# Side-chain swaps in a nanobody against a plant NYN domain protein

The target is an NYN domain-containing protein from Brassicaceae: MSAFPGDYAAAETGIFWDIEDCKIDVDLNASQVLQNIKLTISRAGHHGTVSIRAYGDMTGHEFPSEGIKLNHFPAGERYARHSKMLEDIIAWSAEHPQPSNLMLIMKDTSPDFIEVVQLLKSKKNYMFHIVQPGSGFGRA

The starting binder is a nanobody (VHH): EVQLQASGGGLVQAGGSLRLSCAASRSIADVLLAGWYRQAPGKQRELVASIISSGTKRYPDSVKGRFAISRDNAENTVYLQMNSLKPEDTAVYYCNTLGDTAGNFWGQGTQVTVSS

Backbone model:
């Protein structure tokens, strides 16, 4: 398993999910969406450890107690939520050597996200995946 | 490993200005994100300014146009210029630096009190 795309198959994947940008459909629950996110990662060829962080208004959602870190923000607080996401991405990178995979589940990235992503790609050799609304997100 | 010393707080009348300084004990050249947070009694800590290594800056609407963050790598210092201060800006202000190798460090708070 040396020196080609397979190196990322066993690598850890950090998932950063804006639940306001990419909502849980009304006919699904949080556990179903989490399972489908993990399927998406597996279909992309990544089978290593997965850590998931969610950001947004947690009111009315029933998330499992393990396997996800929840960051509650009122739905209208996009600045605060995205600021925390960026902080967590950088902090995560300090603890995860290359190779690693990052998945961003969010609408349009701001320029500062793009700049940090580019820096992490060049410095840490991370692989990035961006999942946007309307892509079949969260469905089997 | 990195120590951050925040200073420059104090008492000021509404409409006044203050400049906060956050001096690092070691080089901040590897810092990807530096920020200023504030926390008023009974409220959650709020990020009020951030700057990434490229120089791109972010502010919440509550302070945009009034606050300006900057960093000086040669001085190992991050600054927050606060203008047109309002009583609702009263809080303890904390600086933070975050890097992909340097780690996550917090300064001691500095009190800012804005009187009417």
């Amino acid at each position: 398993m040396s020196a080609f795309p397979g190196d990322y198959a066993a690598a850890e994947t950090g998932i950063f999910w804006d639940i306001e940008d990419c909502k849980i459909d009304v006919d699904l629950n949080a556990s179903q969406v989490l399972q489908n996110i993990k399927l998406t990662i597996s279909r992309a060829g990544h089978h290593g450890t997965v850590s998931i962080r969610a950001y947004g208004d947690m009111t009315g959602h029933e998330f499992p107690s393990e396997g996800i870190k929840l960051n509650h923000f009122p739905a209208g607080e996009r600045y605060a939520r995205h600021s925390k996401m960026l902080e967590d991405i950088i902090a995560w990178s300090a603890e995860h050597p290359q190779p690693s995979n990052l998945m961003l589940i969010m609408k349009d990235t701001s320029p500062d996200f793009i700049e940090v992503v580019q820096l992490l790609k060049s410095k840490k050799n991370y692989m990035f995946h961006i999942v946007q609304p309307g892509s079949g997100f969260g469905r089997a | 490993e990195v120590q951050l010393q925040a200073s420059g707080g104090g008492l000021v009348q509404a409409g006044g200005s203050l400049r906060l300084s956050c001096a690092a004990s070691r080089s901040i050249a590897d810092v990807l994100l530096a920020g200023w947070y504030r926390q008023a009694p009974g409220k959650q800590r709020e990020l009020v300014a951030s700057i990434i290594s490229s120089g791109t800056k972010r502010y919440p609407d509550s302070v945009k146009g009034r606050f300006a963050i900057s960093r000086d790598n040669a001085e190992n210092t991050v600054y927050l210029q606060m203008n047109s201060l309002k009583p609702e800006d009263t809080a303890v202000y904390y600086c933070n630096t975050l890097g992909d190798t340097a780690g996550n460090f917090w300064g001691q708070g500095t009190q800012v009190t804005v009187s009417s």

The site is largely helical. Target Ile90 offers a nonpolar surface, bordered by Tyr79, the acidic Glu87, Asp112 and Glu115, and the basic Lys123 and Lys124. Residues are numbered sequentially along each chain, without an antibody numbering scheme.

All structures and effects here are model predictions, untested by experiment. Each mutant is built from, and compared with, the incumbent, meaning the best design so far.

## The helix face around target Ile90

With T56S in CDR2 and L98A in CDR3, the binder is expected to bind far less tightly. Binder Leu98 packs against target Glu87, Ile90 and Ala91, whereas alanine makes no lasting contact. The hydrogen bond from position 56 moves from target Glu115 to Asp112, the pose shifts, and binder Asp100 loses its salt bridge to target Lys123.

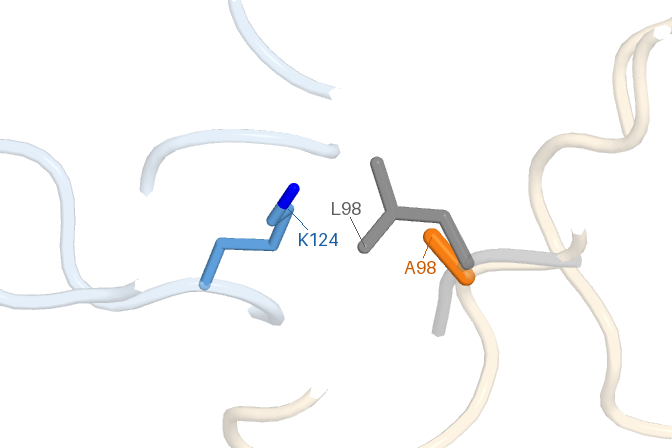
L98A and target Lys124, with the earlier binder laid onto the new pose; old side chains are gray, new ones orange and target residues blue. These views use one predicted model apiece and draw its polar contacts as dashes; the discussion ignores those that don't recur across predictions.

The L98A mutant, modelled in complex with the target, is seemingly a much weaker binder. Alanine only grazes target Ile90, and the salt bridge to target Lys123 again disappears. This swap alone suffices for a large loss, probably because nothing in this background adequately replaces leucine's nonpolar packing.

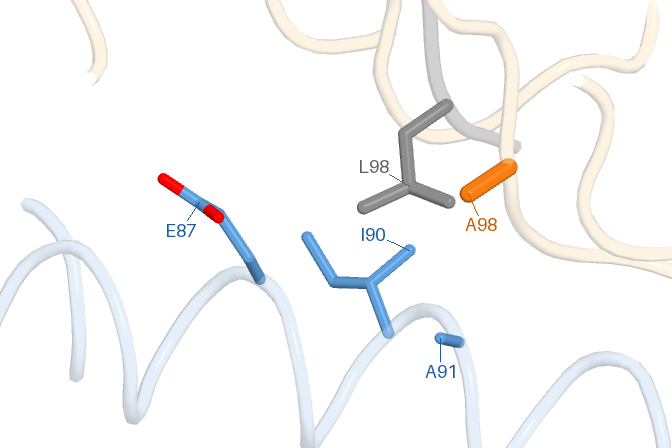
L98A beside target Glu87, Ile90 and Ala91.

Following L33F in CDR1 and G99S in CDR3, the target is predicted to be bound better than by the incumbent. Binder Leu33 packs only on target Ile90, while phenylalanine also covers Leu86 and Glu87. Ser99, like glycine, just brushes the target. The broader ring is a plausible cause, though neither swap is isolated. Both are carried forward.

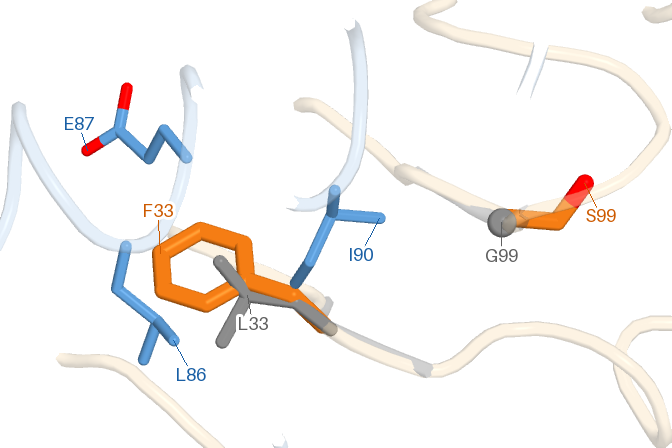
L33F and G99S with target Leu86, Glu87 and Ile90.

## CDR2 and the acidic flank

Due to R58W in CDR2 and D100V in CDR3, the modelled interaction is severely undermined. In the incumbent, Arg58 packs on target Tyr79 and Ser110 and forms a salt bridge with Asp112, while binder Asp100 pairs with target Lys123. Neutral replacements cannot form these ion pairs, and no reliable pose emerges.

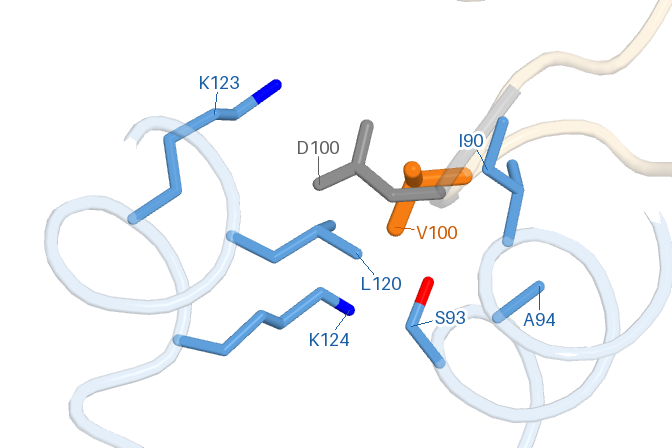
D100V, laid onto the incumbent's pose, near target Leu120, Lys123 and Lys124.

Predicted affinity after L32V in CDR1 and R58F is sharply reduced. Valine is shorter than the leucine that reaches target Ile90 and Leu119, and phenylalanine lacks arginine's charge for target Asp112. The model cannot place this mutant with confidence, and either swap could be responsible.

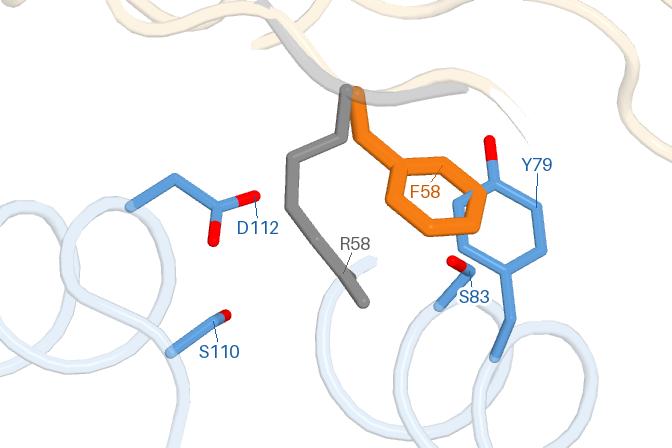
R58F, laid onto the incumbent's pose, near target Tyr79, Ser83, Ser110 and Asp112.

With T56S alone, the binder is expected to bind less tightly. Serine keeps the hydrogen bond to target Glu115 but loses threonine's packing on Asp112, suggesting that the methyl group contributes in this setting.

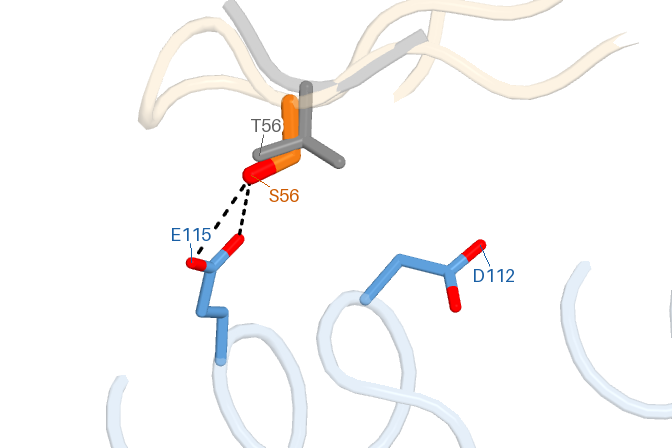
T56S between target Asp112 and Glu115.

The mutant combining S50W and R58M in CDR2 appears far weaker in the model. Binder Ser50 lies at the edge of target Tyr79, where tryptophan may not fit. Methionine retains much of arginine's length but cannot pair with target Asp112. The resulting pose is uncertain.

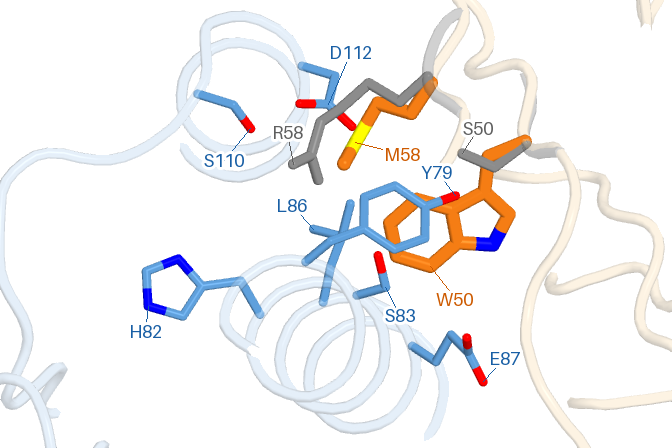
R58M and S50W, laid onto the incumbent's pose, near target Tyr79, Ser83 and Asp112.

Following S50E, I52L and S53D, all in CDR2, the target is predicted to be bound far worse than by the incumbent. Binder Ile52 packs on target Asp112, Glu115 and Val116, while both serines make only glancing contact. No dependable pose is found. The added carboxylates may be repelled by this acidic flank, and leucine's different branching may also matter.

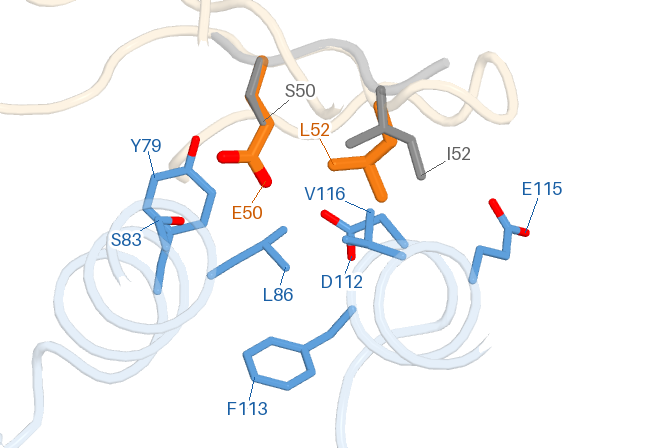
I52L and S50E, laid onto the incumbent's pose, near target Tyr79, Asp112, Glu115 and Val116.

## CDR1 and CDR3 along the helices

Due to A29E in CDR1, together with T56S and L98A, the computed interaction is reinforced. Position 29 makes no stable contact before or after, Ser56 merely skims target Asp112, and Ala98 packs only on Ile90. Elsewhere, binder Phe33 leaves target Ile90, but Asp30 gains a salt bridge to target Lys123, Leu32 reaches target Val116, and Ser50 hydrogen-bonds to target Tyr79.

These gains may offset the smaller side chains. T56S and L98A fared badly together in the starting design, so their effect evidently depends on the surrounding sequence, which now includes Glu29, Phe33 and Ser99. All three swaps are retained.

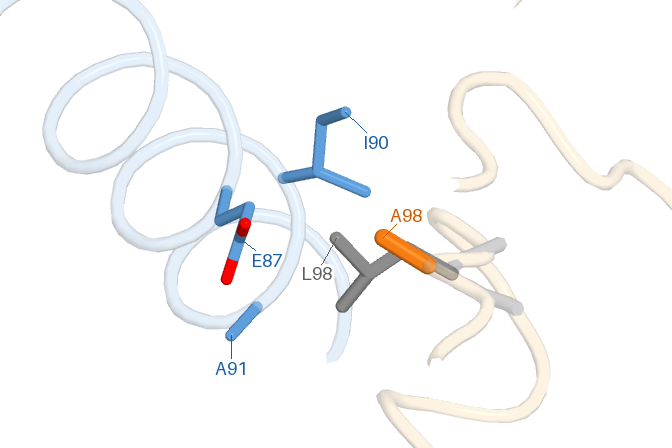
L98A with target Glu87, Ile90 and Ala91.

Predicted affinity after S54K in CDR2 and A98H falls steeply. Lysine replaces serine's hydrogen bond to target Glu115 with packing and a backbone hydrogen bond, but forms no salt bridge. Histidine extends from target Ile90 to Ala91 and Ala94. The pose shifts and binder Leu32 leaves target Val116 and Leu120, so the added bulk may displace useful packing.

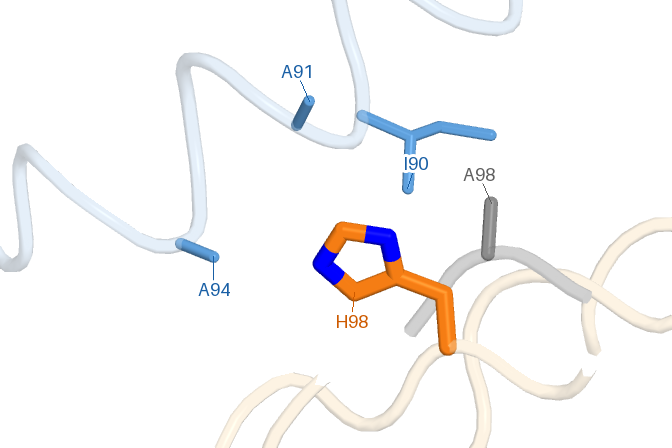
A98H against target Ile90, Ala91 and Ala94.

With N104T in CDR3, the binder is expected to bind more tightly. Asparagine hydrogen-bonds to the backbone of target Glu87 and packs on Ala91, whereas threonine scarcely meets Ala91. Binder Arg58 also stops packing on target Asp112. These lost contacts do not explain the gain. The mutant becomes the incumbent.

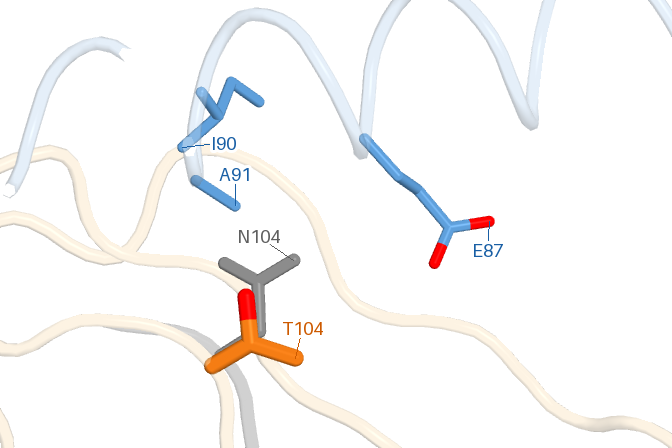
N104T near target Glu87, Ile90 and Ala91.

The mutant carrying F33Y and the CDR3 swap T101S is seemingly no different as a binder in the model. Phenylalanine now packs on target Ser83 and Glu87; tyrosine keeps the Glu87 packing and adds a hydrogen bond to it. Position 101 remains marginal, and binder Asp100 loses a salt bridge to target Lys124. Gains and losses may cancel, and the incumbent stays.

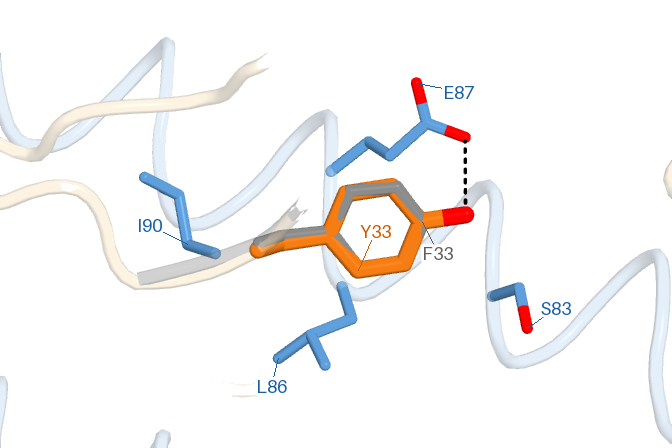
F33Y with target Ser83, Leu86, Glu87 and Ile90.

Following F33M, the target is predicted to be bound worse than by the incumbent. Methionine packs on target Leu86 and Ile90 in place of Ser83 and Glu87, and binder Ser50 loses its hydrogen bonding to target Tyr79. A flat aromatic ring seems to suit this position better than a flexible chain.

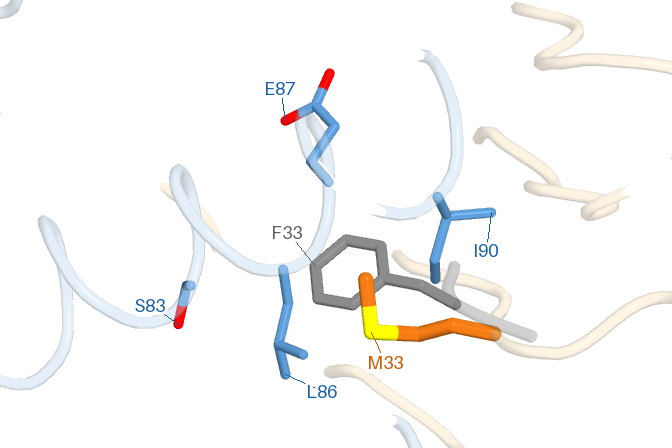
F33M with target Ser83, Leu86, Glu87 and Ile90.

Due to L32V and S99F, the modelled interaction is badly undermined. Binder Leu32 spans target Ile90, Val116 and Leu120, which valine may be too short to do. Phenylalanine adds bulk where Ser99 sits just off target Ile90 and Ala94. Without a trustworthy pose, both explanations remain tentative.

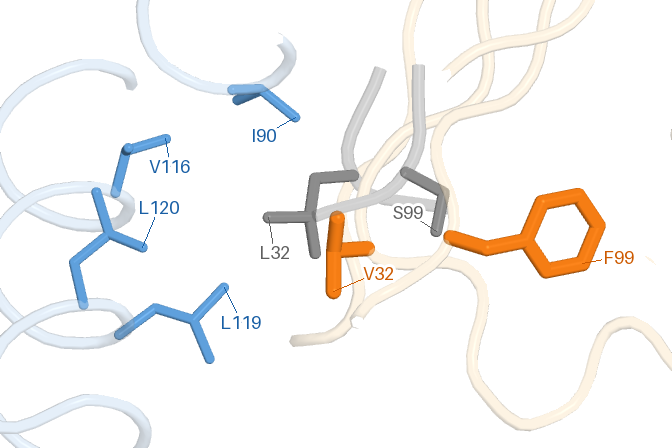
L32V and S99F, laid onto the incumbent's pose, near target Ile90, Val116, Leu119 and Leu120.

## The polar rim

Predicted affinity after R58I and T101G is greatly reduced. Binder Arg58 hydrogen-bonds to target Tyr79 and Ser110, whereas isoleucine packs on Asp112 and Glu115 in a shifted pose. Gly101 gains a backbone hydrogen bond to target Ala94, but binder Leu32 leaves target Ile90 and Val116, and binder Arg45 approaches the like-charged target Lys84. Arginine may help hold the binder in register.

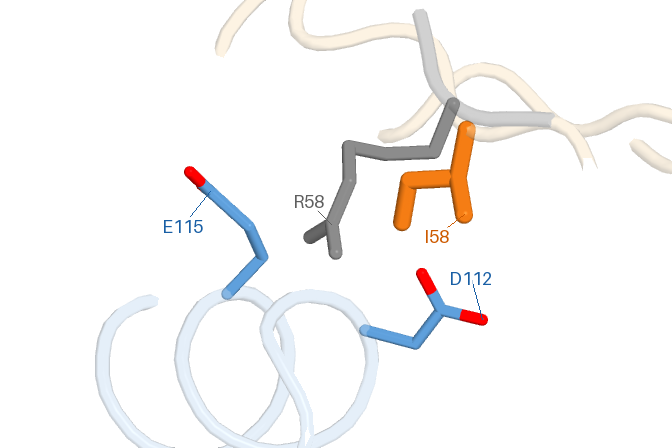
R58I near target Asp112 and Glu115, with the earlier binder laid onto the new pose.

With D30G in CDR1 and K57A in CDR2, the binder is expected to bind more tightly. Glycine gives up the salt bridge to target Lys123, and Ala57 lightly touches target Asp112 where lysine had no steady contact. Binder Asp100 loses its ion pair with target Lys124, but Leu32 adds packing on target Leu119, and Arg58 on target Ser110 and Asp112. Closer seating may outweigh the lost ion pairs. Both swaps are kept.

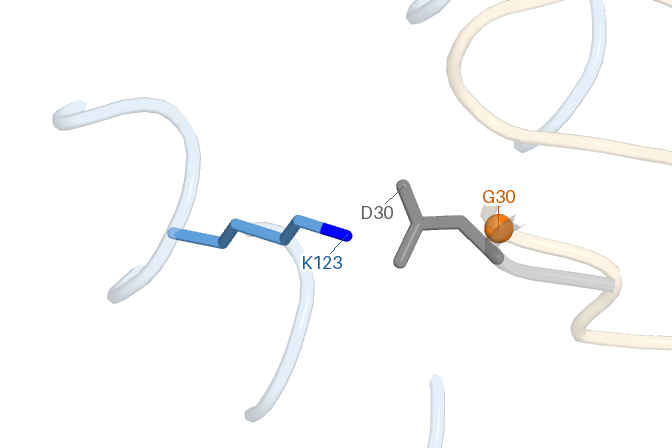
D30G near target Lys123.

## The resulting interface

The best design carries A29E, D30G, L33F, T56S, K57A, L98A, G99S and N104T. It has a confidently modelled interface and is predicted to bind far better than the start.

Its sequence is: EVQLQASGGGLVQAGGSLRLSCAASRSIEGVLFAGWYRQAPGKQRELVASIISSGSARYPDSVKGRFAISRDNAENTVYLQMNSLKPEDTAVYYCNTASDTAGTFWGQGTQVTVSS

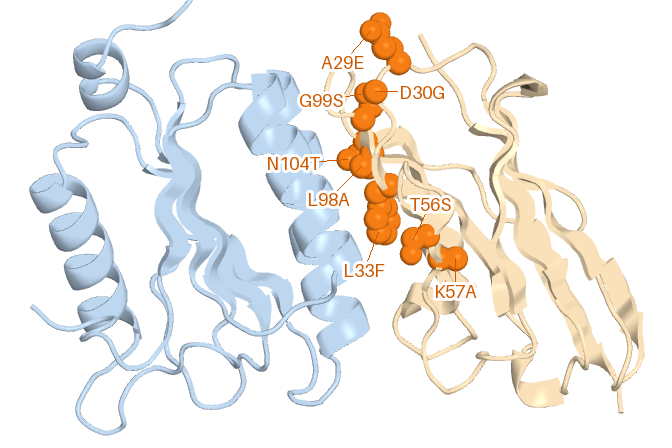
The final complex, with the target pale blue, the binder pale orange and side chains that differ from the start as orange spheres.

The predictions favor leucine at binder position 32, against target Ile90, Val116, Leu119 and Leu120, and an aromatic ring at 33, over target Glu87. Binder Tyr37 and Asn96 also hydrogen-bond to that glutamate. Along CDR2, the favored arrangement has small hydroxyl side chains at 50, 54 and 56, facing target Tyr79, Glu115 and Asp112 respectively. Binder Ile52 packs on target Val116, and Arg58 lies along target Tyr79, Ser110 and Asp112. Binder Asp100 supplies a negative charge for target Lys123, and threonine is preferred to asparagine at 104.

The predictions disfavor methionine at 33 and, in combination with other swaps, shortening Leu32, making position 58 nonpolar, adding acids to CDR2, or placing bulky rings at 50, 98 or 99. Position 98 depends on context: the starting design needs its leucine, while alanine serves once other positions have changed.